The target is a MIP18 family-like domain-containing protein from Eumetazoa: MPLENINPVVYQVSDDREITADEENDDVVDLIDSREIFDLIRDINDPEHPLTLEELNVLESANIQVDDKASRVTIQFTPTIPHCSMATLIGLSIQVKLLRSLPTRFKVDVKITPGTHASEQAINKQLGDKERVAAALENRHLLAVVNRCLTPAK

The starting design is a 64-residue minibinder: GESYITEVEYLMAAVSLHLLMPDGSEEEIKELEKMVEEKADEMSDEDYEYLMELLEELKEEANQ

Co-folded model of the target and the binder:
Amino acid sequence: MPLENINPVVYQVSDDREITADEENDDVVDLIDSREIFDLIRDINDPEHPLTLEELNVLESANIQVDDKASRVTIQFTPTIPHCSMATLIGLSIQVKLLRSLPTRFKVDVKITPGTHASEQAINKQLGDKERVAAALENRHLLAVVNRCLTPAK
Amino acid sequence: GESYITEVEYLMAAVSLHLLMPDGSEEEIKELEKMVEEKADEMSDEDYEYLMELLEELKEEANQ
């Protein structure tokens, strides 16, 4: 429907919003946007600090991309220091939270924000290897810390 | 200051992480080994031996 955008008529609630509003709410219940993704992961706890990923600026809403039609979510996260030894575990925690929270059709890509970690390419390669991620999450020591990061601080 | 996880829990997770999902950092392997030795009295003999075996495996891979 990109054609309607080239005829900039008065902003209209019904079709322009397809937006449109409460009626579309009934029909388009499975669309997910970046704000919903951010709300799911913003309160994950850092493994080293008594703070959430949002509070540490590890996660920002602008670094989340959602393509619902392609069923793809991409998250970039920024480790607190360039040599953070737990950067991959933060990525694992984000992946686990989203896999538990999103419909199974979604592919989730979690990556280091470009230029923010000394081992960026290696970490991104590991986080993108779904068999390796699954095998790593069977390790009791990794899973224990991941589950702790996903448990609310209260 | 209390940490969210204990130092031993951190070491178990960090060493396991670098072995299972390697990021190529030799500096981190050396630092992890140092931390394991500093905390050796605070862990069980089984945990210490397990960590040292993993660290030796990591060091062998880094020398490739």

The site combines target loops (N45 to P50, S85, M86 and N139) with helical surfaces that include T88, L92, Q126, R132, A136, H141, L142, V145 and R148. The binder meets it mainly through helix 1 and the loops on either side, with its E9 forming a salt bridge to target R148. All structures here are predictions, and effects on binding are inferred from how their interfaces score, without any measurement. Each mutant is built on and compared with the incumbent, the best design so far.

What does P22F do in the loop after binder helix 1? The mutant scores below the starting design. Phenylalanine rests against target R132, but the proline's backbone hydrogen bond to target Q126 is gone, and binder M21 loses target V133. Proline's rigidity may help shape this loop.

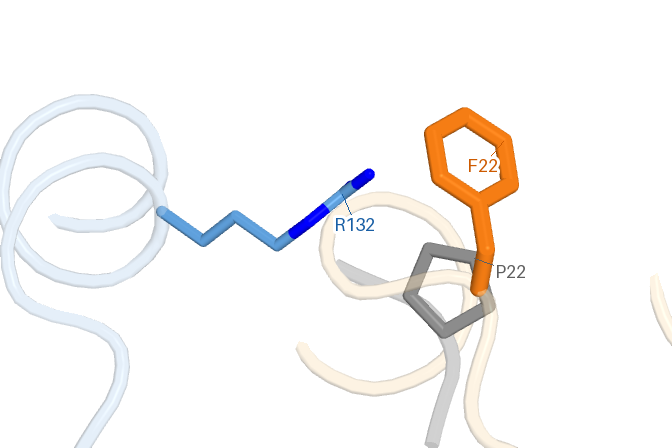
P22F beside target R132, with the old binder laid onto the new pose; close-ups show the old side chain in gray, the new in orange and target residues in blue. Here and below, any dashes link polar atoms that lie close in one sampled model; the discussion ignores those that don't recur across predictions.

How does S16T, in helix 1, fare? It is expected to reduce affinity. Threonine keeps serine's contact with target L142 and adds N139, but binder I5 loses target R148 and binder A13 loses target V145. Branching close to the backbone may sit poorly in this helix.

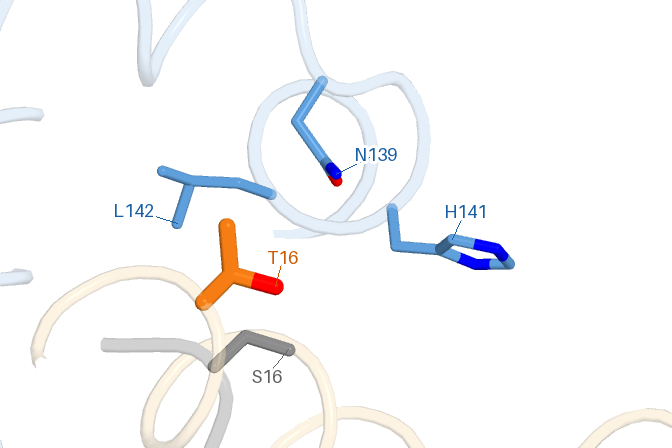
S16T with target N139, H141 and L142.

What follows from the loop mutation M21Q? It scores below the incumbent. Methionine touches target T88, L92, Q126, L127, R132, V133 and A136, whereas glutamine keeps only Q126, to which it hydrogen-bonds, and the pose shifts. A polar amide probably suits this largely nonpolar patch less well.

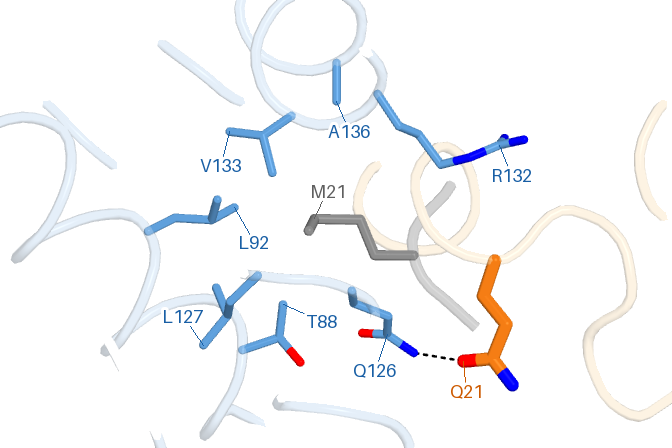
M21Q among target T88, L92, Q126, L127, R132, V133 and A136.

What happens when L17E places a charge on helix 1? A large drop in affinity is expected. Leucine lies against target T88 and L142, and with glutamate the binder cannot be placed reliably. Burying a charge there is plausibly costly, though the new contacts are unknown.

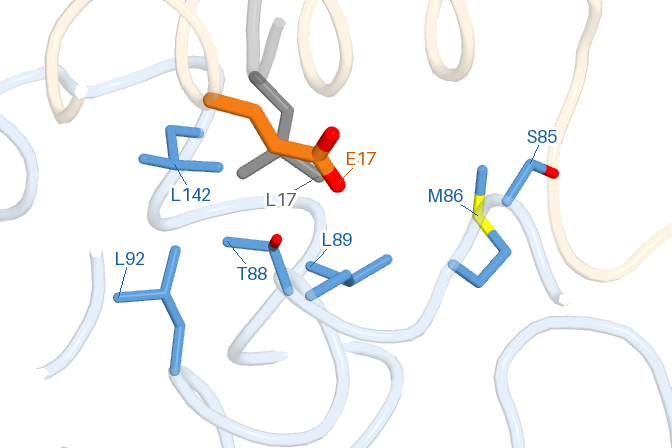
L17E near target T88, L89, L92 and L142.

And what of L17I, which substitutes leucine's isomer? This mutant also scores below the incumbent. Again no trustworthy pose emerges, which suggests that the fit against target T88 and L142 depends on shape as well as hydrophobicity.

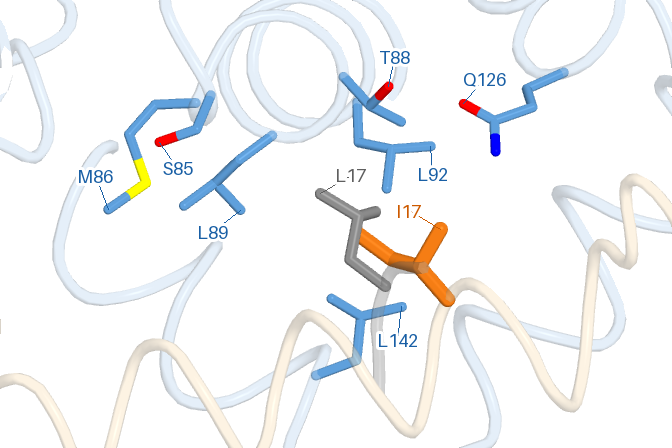
L17I near target T88, L89, L92, Q126 and L142.

How does I5L, in the loop before helix 1, compare? It is expected to enhance affinity and becomes the incumbent. Isoleucine touches target V145 and R148; leucine keeps V145 and meets P47, with which it also forms a backbone-to-backbone hydrogen bond. Moving the branch outward may let the two loops approach. Elsewhere, binder A13 gains target M86, while binder L20 loses its hydrogen bond to target R132.

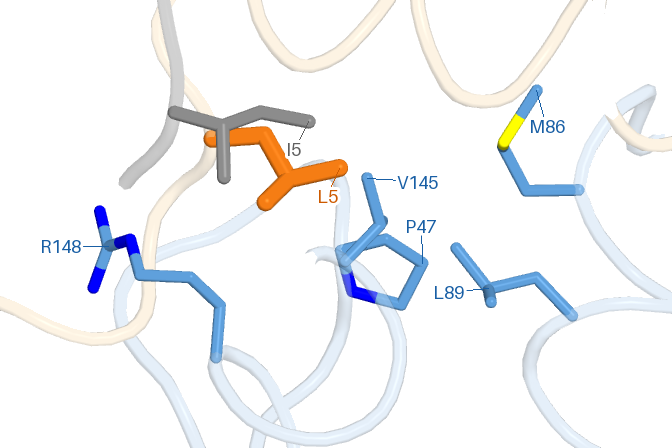
I5L with target P47, M86, L89, V145 and R148.

With L5 carried forward, what does M12R do in helix 1? It scores far below the incumbent. Methionine now spans target H141 and V145, but arginine retains only H141, and the pose shifts. A positive charge may be a poor match for nonpolar V145 and the nearby target R148.

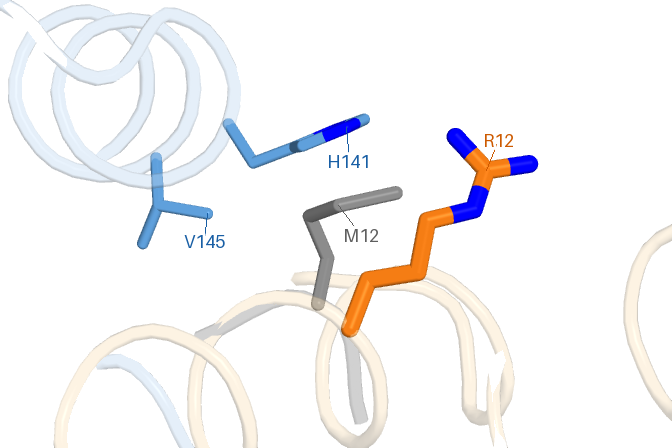
M12R beside target H141 and V145.

What if L5Y puts a ring at position 5? Predicted affinity falls sharply. Leucine's contacts with target P47 and V145 disappear, backbone hydrogen bond included, and tyrosine finds no lasting partner as the binder moves. The ring is probably too bulky for the space that leucine fills.

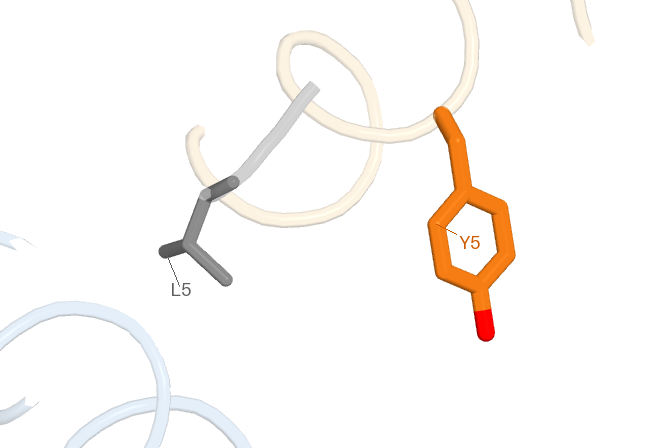
L5Y with the old binder laid onto the new pose and no target residue near enough to draw.

Does S3K, earlier in that loop, change the picture? It scores about level with the incumbent and is not kept. Serine touches target N45, while lysine touches E48 instead. Despite the opposite charges, no salt bridge appears, and one contact seems simply to replace another.

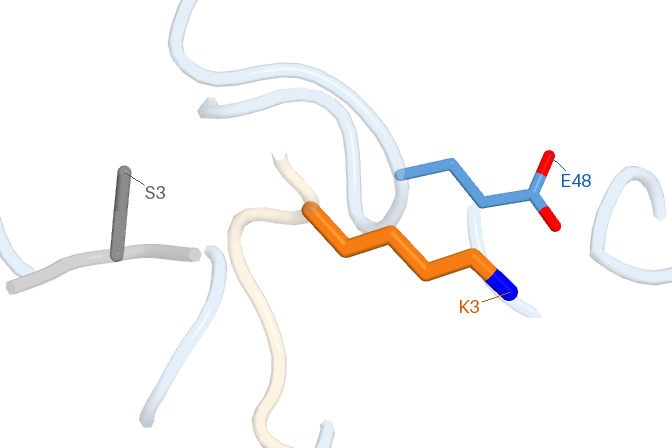
S3K and target E48, with the old binder laid onto the new pose.

What comes of Y4F, which removes a hydroxyl from the same loop? It scores far above the incumbent and replaces it. Tyrosine lies against target E48, H49 and P50. Phenylalanine instead nestles among target N45, D46, P47, R148 and C149, keeps the backbone hydrogen bond to R148 and adds a backbone-to-backbone one with E48. Without a hydroxyl that needs water or a polar partner, the ring can presumably settle more deeply.

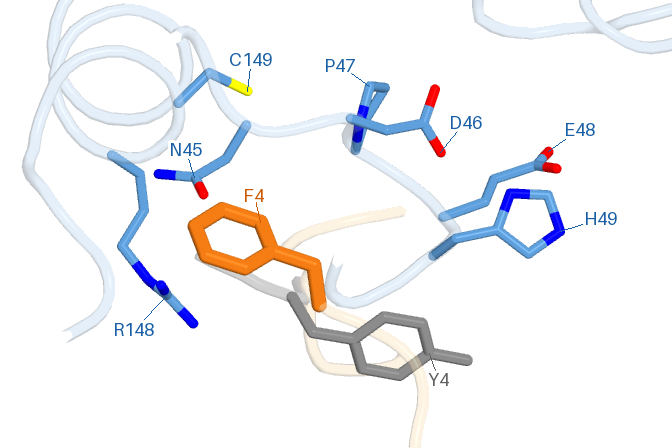
Y4F among target N45 to H49, R148 and C149.

On a design now carrying F4 and L5, how does Y50L in helix 3 fare? It is expected to reduce affinity greatly. Tyrosine touches target H141 and N139 and hydrogen-bonds to the latter, while leucine keeps only H141. Binder L19 loses target N139 too. Here tyrosine's reach and hydroxyl both appear useful.

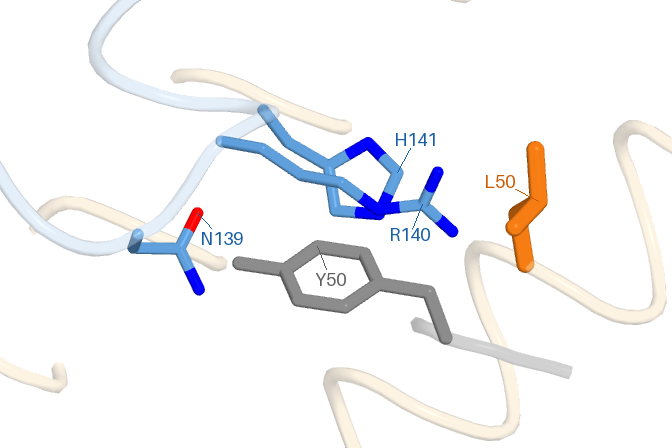
Y50L with target N139, R140 and H141.

What does S16L bring to helix 1? Predicted affinity is essentially unchanged, and the incumbent stays. Leucine extends beyond target L142 to N139 and H141, and binder L20 regains its backbone hydrogen bond to target R132. Losses may offset this, as binder A13, L19 and L20 part from target M86, N139 and L92, respectively.

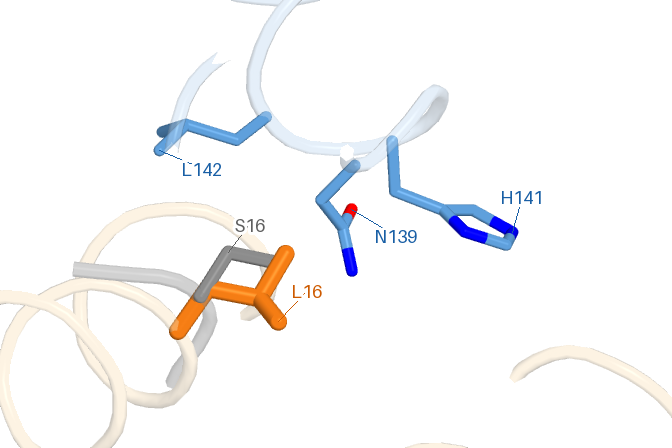
S16L with target N139, H141 and L142.

How does the loop after helix 1 respond to P22S? The mutant scores far below the incumbent. Proline by now rests on target R132, which serine only grazes. Binder D23 gains a hydrogen bond to target Q126, but binder A13, S16 and L19 lose contacts. As with phenylalanine, losing proline's backbone constraint may be the cost.

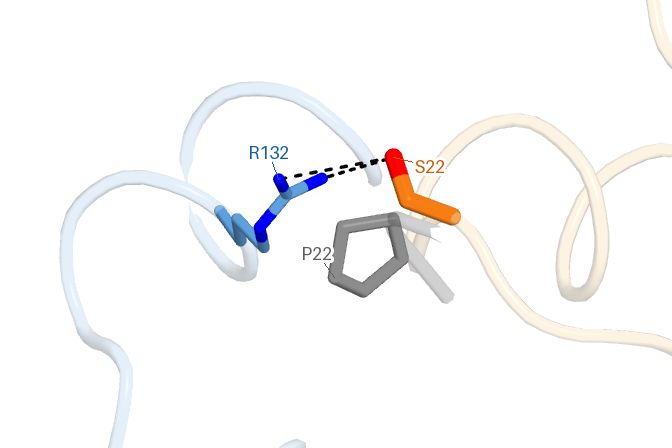
P22S beside target R132.

What happens when G1Q, S16L, L20Y and M21F arrive together? The combination is expected to enhance affinity, and all four mutations enter the incumbent. At the end of helix 1, binder L20 touches target L92, Q126, R132, V133 and A136. Its replacement, tyrosine, lies along target A135, A136 and N139, with a hydrogen bond to N139 and a backbone one to R132. Binder M21 has come to touch only target Q126, whereas phenylalanine also covers T88, R132, V133 and A136.

The two rings seem to divide this surface between them. Binder L16 again reaches target N139, H141 and L142, and position 1 makes no consistent contact before or after. S16L alone is neutral, which points toward the aromatic pair, but no single mutation can be credited.

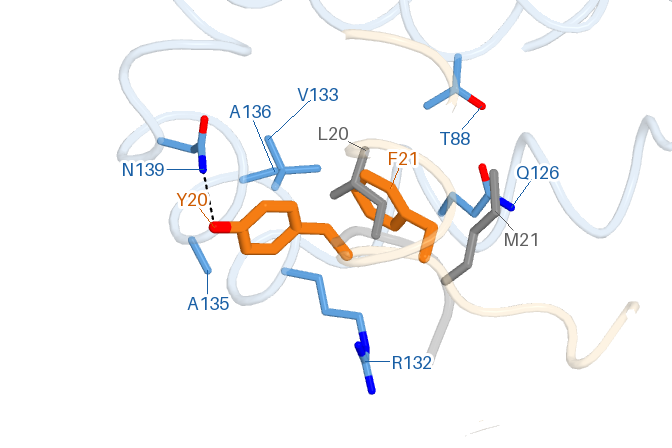
L20Y and M21F with target T88, Q126, R132, V133, A135, A136 and N139.

What is the effect of E2H, near the binder's N terminus? It scores much the same as the incumbent and is not retained. Both glutamate and histidine merely brush target P50, so the change in charge probably has little to act on.

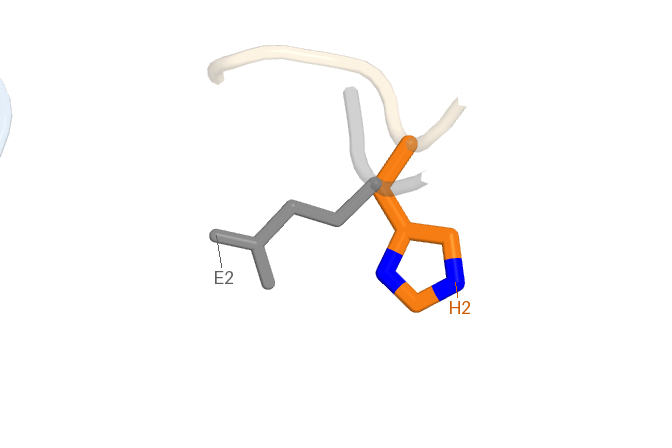
E2H, with no target residue near enough to draw.

What if L17A shortens the side chain in helix 1? The mutant scores far below the incumbent. Leucine presses on target T88, which alanine hardly reaches, and binder Y20 loses its hydrogen bond to target N139. New contacts from binder F21 and P22 do not compensate. Taken with glutamate and isoleucine, this suggests that leucine's size, shape and nonpolar character all matter.

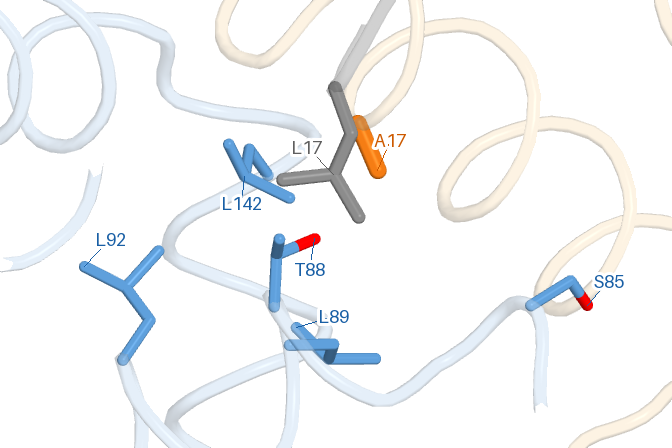
L17A near target S85, T88, L89, L92 and L142.

The best design overall carries G1Q, Y4F, I5L, S16L, L20Y and M21F, scores far above the start and has a confidently predicted interface: QESFLTEVEYLMAAVLLHLYFPDGSEEEIKELEKMVEEKADEMSDEDYEYLMELLEELKEEANQ

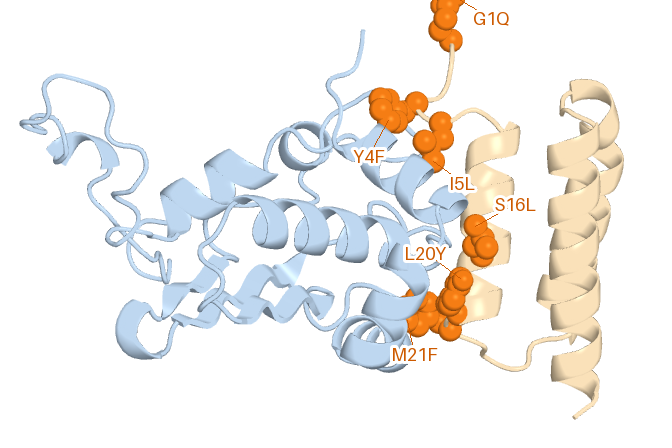
The final complex, with the target in pale blue, the binder in pale orange and side chains that differ from the start as orange spheres.

Against this target, the predictions favor nonpolar anchors at both ends of binder helix 1. Before the helix, phenylalanine at 4 and leucine at 5 fit between the target's P47 loop and its V145 to C149 stretch, with backbone hydrogen bonds to that loop. At the other end, tyrosine at 20 and phenylalanine at 21, favored as part of a combination that includes leucine at 16, cover the surface around target A136, and proline is preferred at 22. Between the anchors, the models favor methionine over arginine at 12 and leucine at 17 against target T88. Polar links complete the interface: tyrosine at 50 bonds to target N139, while binder E9 and Y10, neither of them varied, engage target R148 and S85.

The changes tried at binder positions 2 and 3 matter little. The predictions argue against tyrosine at 4 or 5, beta-branched residues at 5, 16 or 17, charged or polar replacements at 12, 17 or 21, shorter side chains at 17 or 50, and giving up the proline at 22.